# Designing a nanobody against an EthD family reductase

The target, an EthD family reductase: MIRITGTYVWREGARFDHETYEREHMALTRELLTPLGLTRLEAERFLHPKGPRAGEPVAATNAYFASLEQAQAALAQAGAQLAAHVAQYTDLQPQLRLSQLTSIA

The starting binder, a nanobody: EVQLLESGGGEVQPGGSLRLSCAASGFTSDELASSWYRQAPGKQREWVSVITDGGSTKYAESVKGRFTISRDNAKNTLYLQMSSLRAEDTAVYYCAKLLWDGGLLKLYWGQGTLVTVKP

Predicted structure:
């Protein structure tokens, strides 16, 4: 199982609209990636009781695929439209990573 | 510095052919995918075709059977062979590359090359 992770790291003075991210961006992500092999989609909201400090993650998108080829092609096909939507909820840029998962328990 | 430079655009009659090139420089061999996008005036940029580092290719339905993506690794050049061109293919065409850069995935863009299919 392959996962694409996009992590938003807090910067002093940044804006992050969690409601728009979780509703509108996740709906767009599901719409664009489902025909490209998406098997699971998660939005993480990182918990910061006293607010985030610079350098700490505030949110992450996790998108799951059966194969590396599907994940690579999906990002290449849909990445531009997804990136264009980011400004609707934040002035941060996501850090993208690609990983292979092994289920242990 | 990653640089992507498209060329080969121009004017063509309906039914004609063009070959676009994208010369790449300034990065390692950690490319995961290369793709072509296009943007018609007043429209969103849309995906056209992709080739992965494993050589797998895919095409948008609107260009399937008419366009062929390929690459020459020795020249570090991506190609898009376009044939049976139609007026709706008129757009600025962009090269894009998905690279593994410093442990992160990054999508890089060229500046674009204009293709005009005369009515």
């Amino acid at each position: 199982m392959i996962r694409i992770t996009g992590t938003y790291v807090w910067r002093e003075g940044a804006r992050f609209d969690h409601e728009t991210y979780e509703r509108e961006h996740m709906a767009l992500t599901r719409e664009l990636l489902t025909p490209l092999g998406l098997t699971r989609l998660e939005a993480e909201r990182f918990l910061h009781p006293k607010g985030p400090r610079a350098g700490e993650p505030v949110a992450a998108t996790n998108a799951y695929f059966a194969s590396l080829e599907q994940a690579q092609a999906a990002l290449a096909q849909a990445g531009a439209q997804l990136a264009a939507h980011v400004a609707q909820y934040t002035d941060l840029q996501p850090q993208l990573r690609l990983s292979q998962l092994t289920s242990i328990a | 510095e990653v640089q992507l430079l498209e060329s080969g655009g121009g004017e063509v009659q309906p039914g004609g052919s063009l070959r676009l090139s994208c010369a790449a420089s300034g990065f390692t061999s950690d490319e995961l995918a290369s793709s072509w996008y296009r943007q018609a005036p007043g429209k969103q940029r849309e995906w056209v075709s992709v080739i992965t580092d494993g050589g797998s290719t895919k095409y948008a339905e609107s260009v399937k059977g008419r366009f062929t993506i390929s690459r020459d690794n020795a020249k570090n050049t991506l190609y898009l062979q376009m044939s049976s061109l139609r007026a709706e293919d008129t757009a600025v065409y962009y090269c894009a590359k998905l690279l593994w850069d410093g442990g992160l995935l990054k999508l890089y863009w060229g500046q674009g090359t204009l293709v005009t299919v005369k009515p």

The site combines a helical stretch of the target, from E69 to A80, with a strand from Q95 to L98 and the loop residue L36. The nanobody meets the helix with its three CDR loops and framework residues Y37, W47 and W109, while CDR3 also reaches the strand. Numbering runs sequentially along each chain rather than following an antibody scheme. All structures and shifts in binding here come from calculation, not experiment.

Round 1. Binder L104, in CDR3, lies against target Q95 and R97. What does L104E do? Prediction: The change is disfavored by the calculation, so the starting design remains the running best. Glutamate only grazes the strand. It could in principle pair with R97, but leucine's packing seems to be worth more.

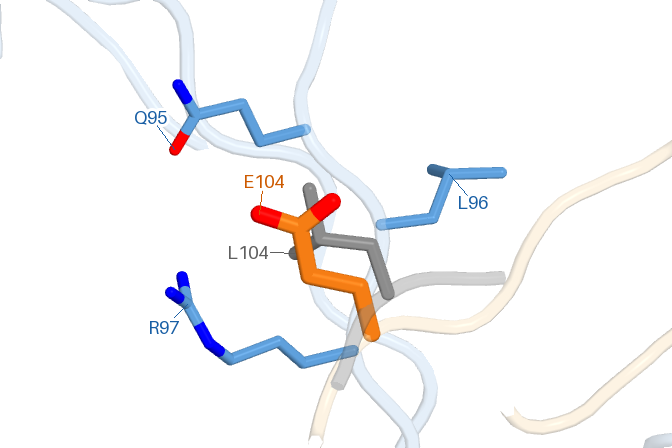
L104E beside target Q95, L96 and R97, with the old side chain gray, the new one orange and target residues blue. In every panel, a dashed line is a polar contact in that particular model; the description keeps to bonds found in a majority of the models.

Round 2. Binder S56, in CDR2, just brushes target E69. How does S56K fare? Prediction: The calculation is essentially indifferent, and serine stays. Lysine rests against E69, and binder T52 gains a hydrogen bond to it. However, binder D53 also comes close to E69, and their like charges may cancel any benefit.

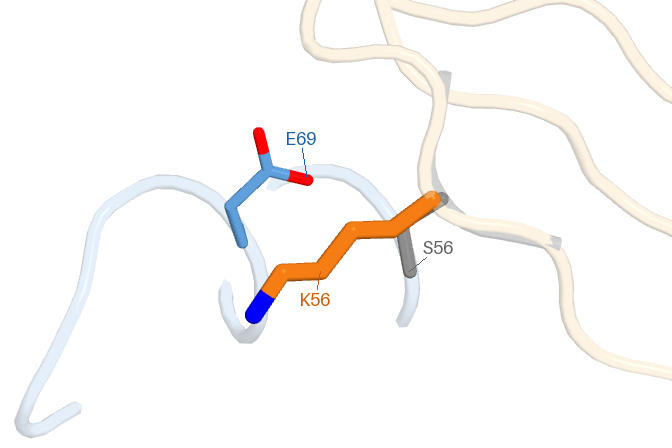
S56K next to target E69.

Round 3. Binder V50 sits on target A76, L104 lies along Q95 and R97, and L107 skims G79 and A80. What comes of V50Q/L104V/L107T? Prediction: The trio is strongly disfavored and set aside. No reliable bound arrangement emerges. Making two hydrophobic side chains polar may spoil packing against the helix, though no single change can be blamed.

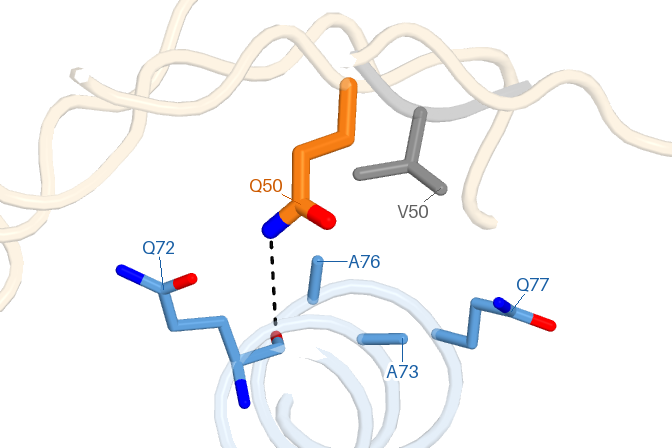
V50Q with target Q72, A73, A76 and Q77.

Round 4. Binder K58, in CDR2, leans on target A73. What if K58G removes its side chain? Prediction: The result is about level with the running best, which keeps lysine. Glycine makes no lasting contact, while binder T52 gains a hydrogen bond to target E69. Either the lysine contributes little or the new bond compensates.

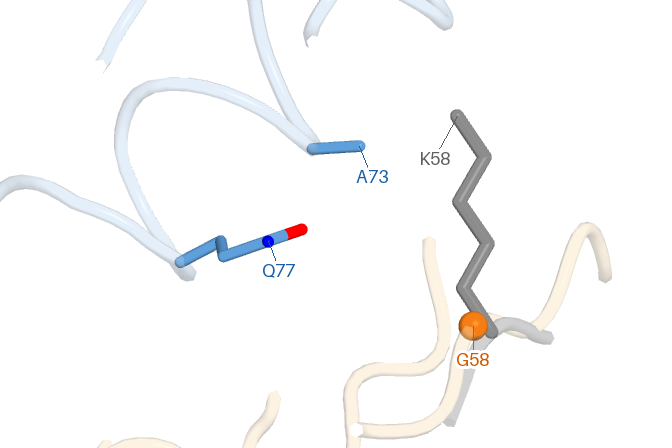
K58G near target A73 and Q77.

Round 5. Binder D53 hardly reaches target Q72, while L104 rests on Q95 and R97. How does D53Y/L104W compare? Prediction: The calculation disfavors the pair, and neither is kept. Both aromatics touch the same residues as their predecessors, and binder T52 gains contacts with target E69 and Q72. These contacts do not explain the setback.

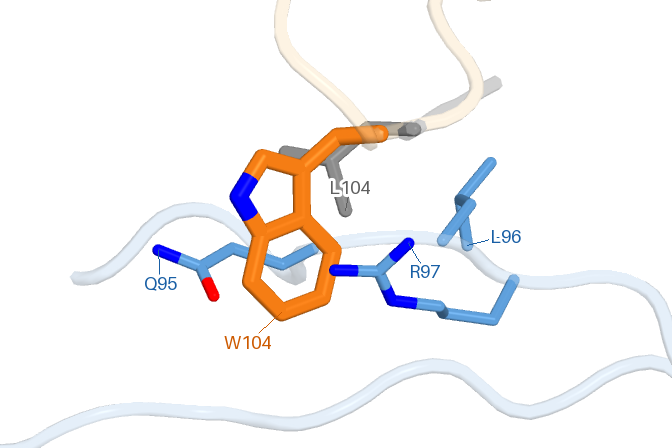
L104W alongside target Q95, L96 and R97.

Round 6. Binder T52, in CDR2, has only a glancing contact with target Q72. What happens with T52H? Prediction: Histidine is strongly disfavored, so threonine stays. The nanobody can no longer be placed with confidence. A rigid ring may fit poorly this close to the helix.

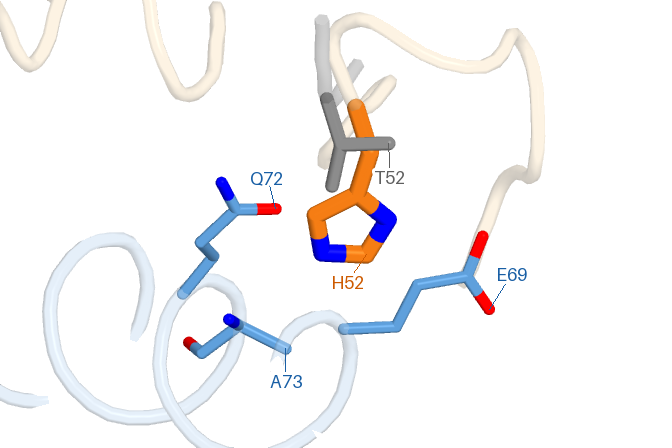
T52H facing target E69, Q72 and A73.

Round 7. Binder T52 and D53 both graze target Q72, and L107 lightly touches G79 and A80. Where does T52E/D53A/L107G lead? Prediction: This combination is heavily disfavored and dropped. There is no dependable model of the complex. Repulsion between the new glutamate and target E69 is one possible cause, and a CDR3 loosened by glycine is another.

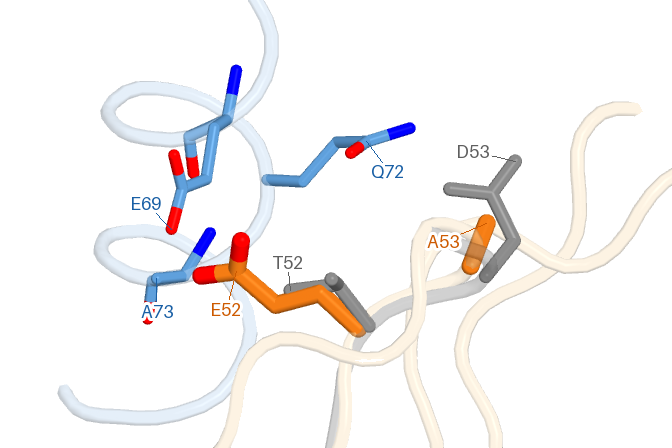
T52E and D53A, laid onto the earlier design's pose, near target E69, Q72 and A73.

Round 8. Binder L105 forms a backbone-to-backbone hydrogen bond with target L96 and nestles against L96, R97 and L98. What is the effect of L105R? Prediction: The calculation strongly disfavors it, and leucine is retained. No convincing binding mode remains. Arginine has the same backbone groups, so the likely trouble is a long, charged side chain among the target's leucines.

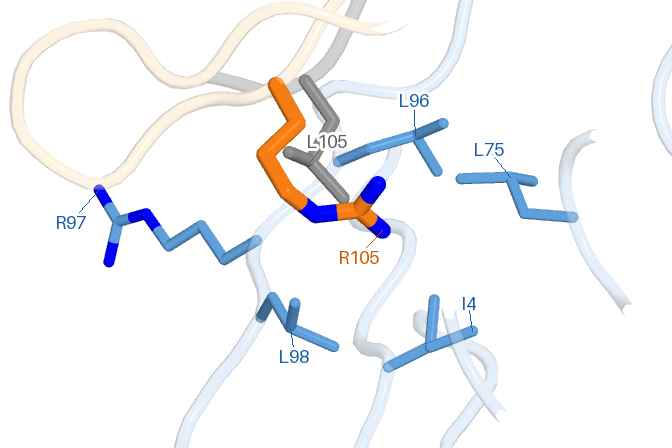
L105R with target I4, L75, L96, R97 and L98.

Round 9. Binder T52 still only skims target Q72. What about T52Y? Prediction: Tyrosine is disfavored and not adopted. It contacts target Q72 and A73 and hydrogen-bonds to Q77, while binder L105 loses contact with target R97. Accommodating the ring may shift the nanobody, and added contacts need not mean better predicted binding.

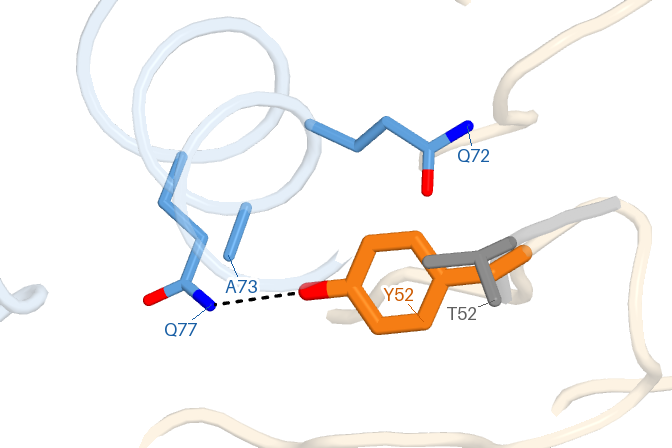
T52Y beside target Q72, A73 and Q77.

Round 10. Binder K58 rests against target A73. Does K58R, which preserves the charge, make a difference? Prediction: Arginine is favored by the calculation and enters the running best. It keeps the A73 contact, while binder T52 settles against target E69 and binder L105 loses touch with R97. Arginine's broad, charged tip may suit the surroundings of acidic E69, though the contacts here give no clear explanation.

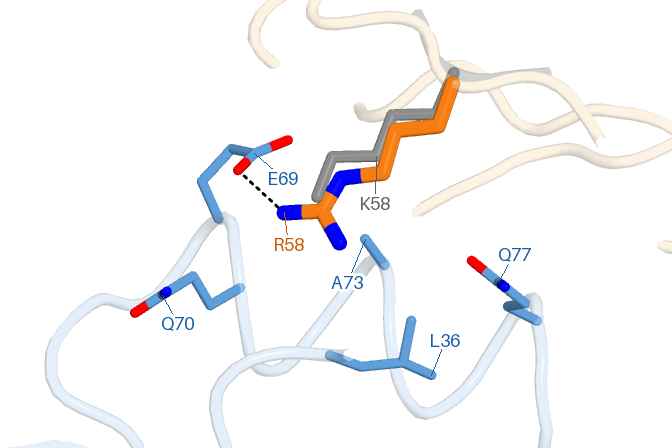
K58R with target L36, E69, Q70, A73 and Q77.

Round 11. Binder L32, in CDR1, touches target Q72, and T52 now lies against E69 and A73. How does L32F/T52M turn out? Prediction: The pair is favored, and both changes carry forward. Phenylalanine reaches target L68, Q72, L75 and L98, with a backbone hydrogen bond to Q72, while methionine spans E69, Q72 and A73. Binder Y37 loses its hydrogen bond to target Q77, and L105 its packing against L96. Broader coverage of the helix probably outweighs those losses, but the credit cannot be divided.

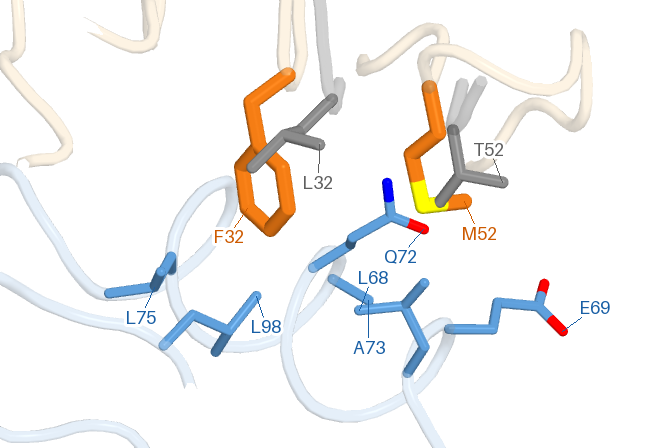
L32F and T52M among target L68, E69, Q72, A73, L75 and L98.

Round 12. Binder R58 contacts target A73, and the binder's own L98, in CDR3, contacts target L75. What follows from R58W/L98F? Prediction: Together they are strongly disfavored, leaving the running best intact. Phenylalanine keeps the L75 contact, but tryptophan merely brushes Q77, and binder M52 comes away from E69. The lost contacts point toward position 58, although this round does not isolate it.

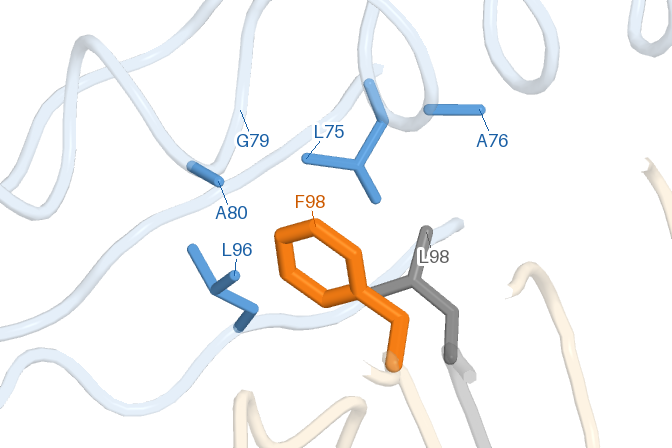
Binder L98F near target L75, A76, G79, A80 and L96.

Round 13. Binder V50 and R58 sit on target A76 and A73 respectively, and L105 bonds to the backbone of L96. What does V50H/R58T/L105D bring? Prediction: The set is disfavored by a wide margin and discarded. The calculation finds no trustworthy placement. As in round 8, a charge at 105 is a plausible cause, but the other changes may contribute.

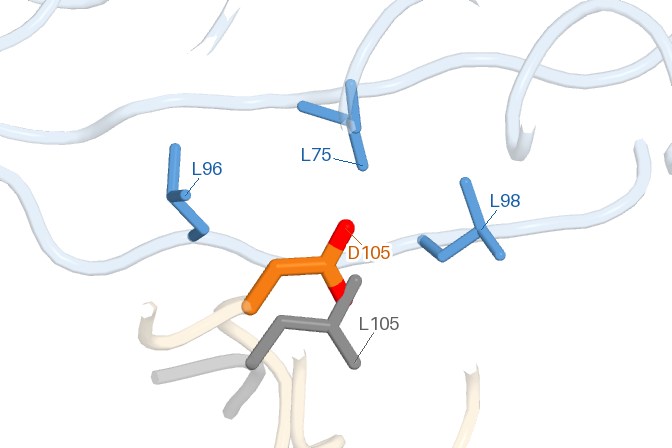
L105D, laid onto the earlier design's pose, with target L75, L96 and L98.

Round 14. Binder F32 covers target L68, Q72, L75 and L98, while S56 scarcely meets E69. How is F32N/S56Y judged? Prediction: The calculation strongly disfavors it, so neither change stays. Asparagine touches and hydrogen-bonds to Q72 but leaves the leucines. Tyrosine lies against E69, and binder R58 gains a hydrogen bond to Q77. Those additions apparently cannot replace the lost hydrophobic packing.

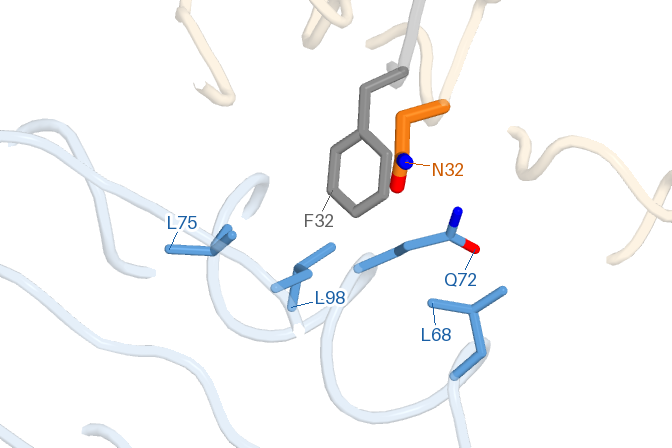
F32N facing target L68, Q72, L75 and L98.

Round 15. Binder M52 stretches across target E69, Q72 and A73. What happens with M52Y? Prediction: The swap is strongly disfavored, and methionine remains. Tyrosine contacts Q72 and hydrogen-bonds to the backbone of A73 but gives up E69, and binder F32 loses its backbone bond to Q72. With rounds 6 and 9, this suggests that a flexible chain fits here better than a ring.

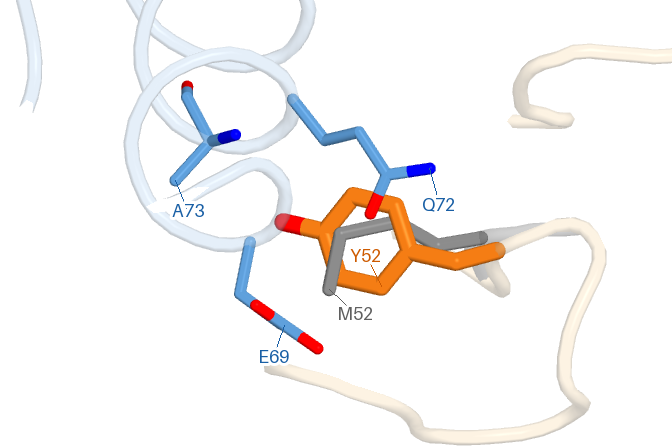
M52Y against target E69, Q72 and A73.

Round 16. Binder F32 contacts target L68, Q72, L75 and L98, and R58 contacts A73. What if F32L/R58K restores both starting residues? Prediction: The reversal is disfavored, and the running best holds. Lysine still meets A73, and binder L105 regains packing against L96, but L32 only grazes target Q72 and L98 and lacks the backbone bond. Looser CDR1 contact, the loss of arginine or both could be responsible.

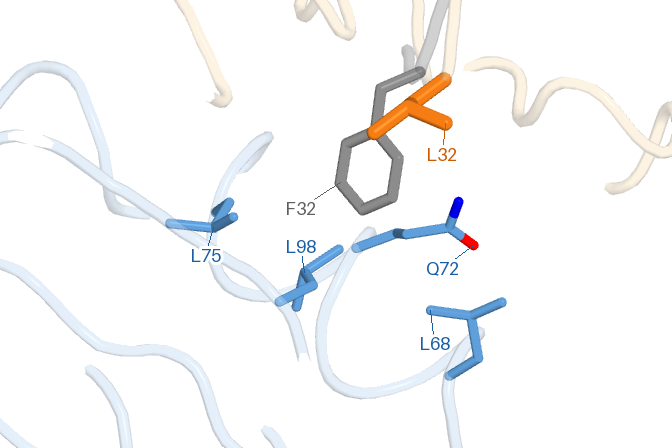
F32L with target L68, Q72, L75 and L98.

Round 17. Binder F32 still covers target L68, Q72, L75 and L98, binder L98 touches target L75, and K106 has no stable partner on the target. How does F32L/L98W/K106S fare? Prediction: The calculation favors the combination, and all three changes join the running best. Tryptophan hydrogen-bonds to the backbone of target L75 and presses against L75, G79 and L96. Binder L32 keeps the backbone bond to Q72 and contacts with Q72 and target L98, binder L107 settles onto A80, and S106 makes no steady contact. Tryptophan's bridge between helix and strand is a likely source of the gain, though it is not tested alone.

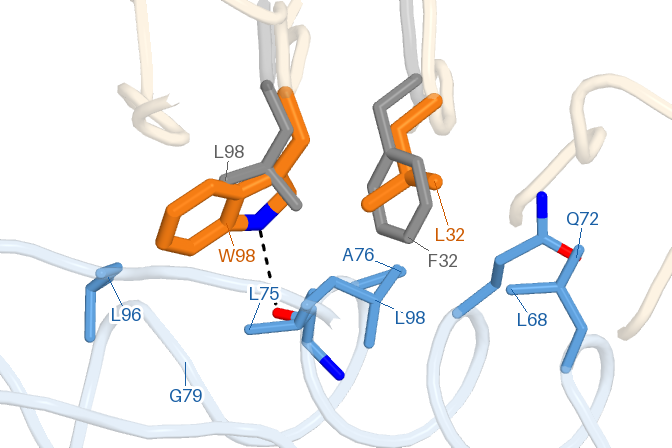
Binder F32L and L98W among target L68, Q72, L75, A76, G79, L96 and L98.

Round 18. Binder A33, in CDR1, is only just in contact with target A76. What does A33S do? Prediction: Serine is favored and kept. It touches A76 as lightly as alanine does, so the contacts leave the gain unexplained.

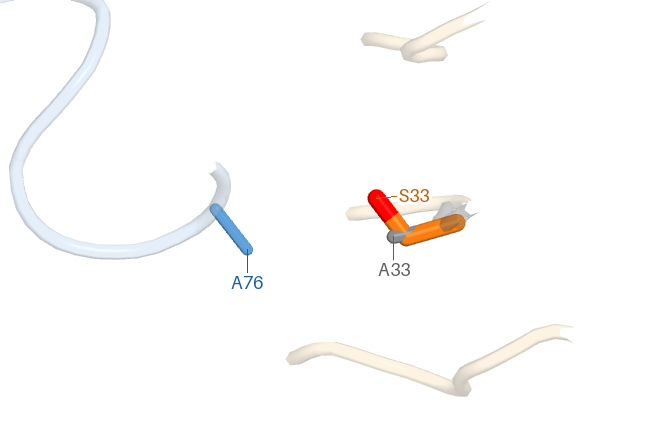
A33S near target A76.

The best design overall carries A33S/T52M/K58R/L98W/K106S: EVQLLESGGGEVQPGGSLRLSCAASGFTSDELSSSWYRQAPGKQREWVSVIMDGGSTRYAESVKGRFTISRDNAKNTLYLQMSSLRAEDTAVYYCAKWLWDGGLLSLYWGQGTLVTVKP

The calculation strongly favors it over the start and models its interface with confidence. In that model, binder R58 forms a salt bridge with target E69, binder S56 hydrogen-bonds to the same glutamate, and binder W100 rests on target L98.

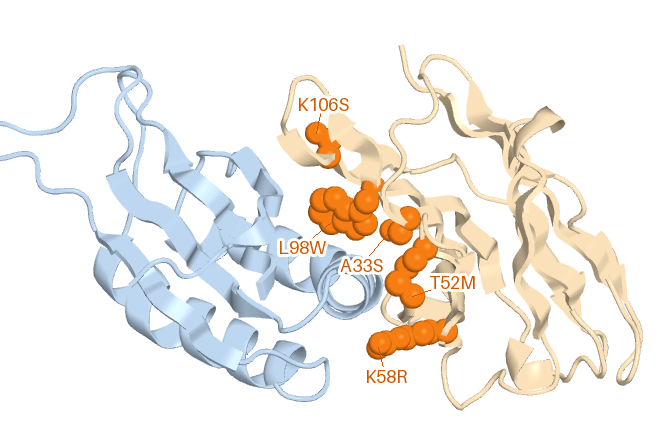
The final complex, with the target pale blue, the binder pale orange and side chains that differ from the start as orange spheres.

What, then, does this target want from a binder? Along the strand, the predictions favor leucines at binder positions 104 and 105, the first lying on target Q95 and R97, the second pairing its backbone with L96. Between strand and helix, the favored combination has tryptophan at binder 98, offering both a broad surface and a hydrogen bond. Binder 32 appears to need a hydrophobic side chain, with leucine or phenylalanine serving depending on the accompanying changes.

Along the helix, the predictions favor designs with flexible methionine at binder 52 and arginine at 58, both near target E69 and A73, although glycine at 58 does about as well as lysine. Serine is preferred to alanine at binder 33 for no evident reason. Binder Y37, W47, V50, L107 and W109 cover target A76, Q77 and A80 with aromatic and aliphatic surfaces, but none is tested individually.

The predictions argue against glutamate at binder 104, charge at 105 and rings at 52. Polar replacements at 32, 50 and 107, and tryptophan at 58 or 104, are also suspect, though that evidence comes only from combined changes. Overall, predicted binding is best when hydrophobic packing spans both helix and strand, with polar partners gathered around target E69.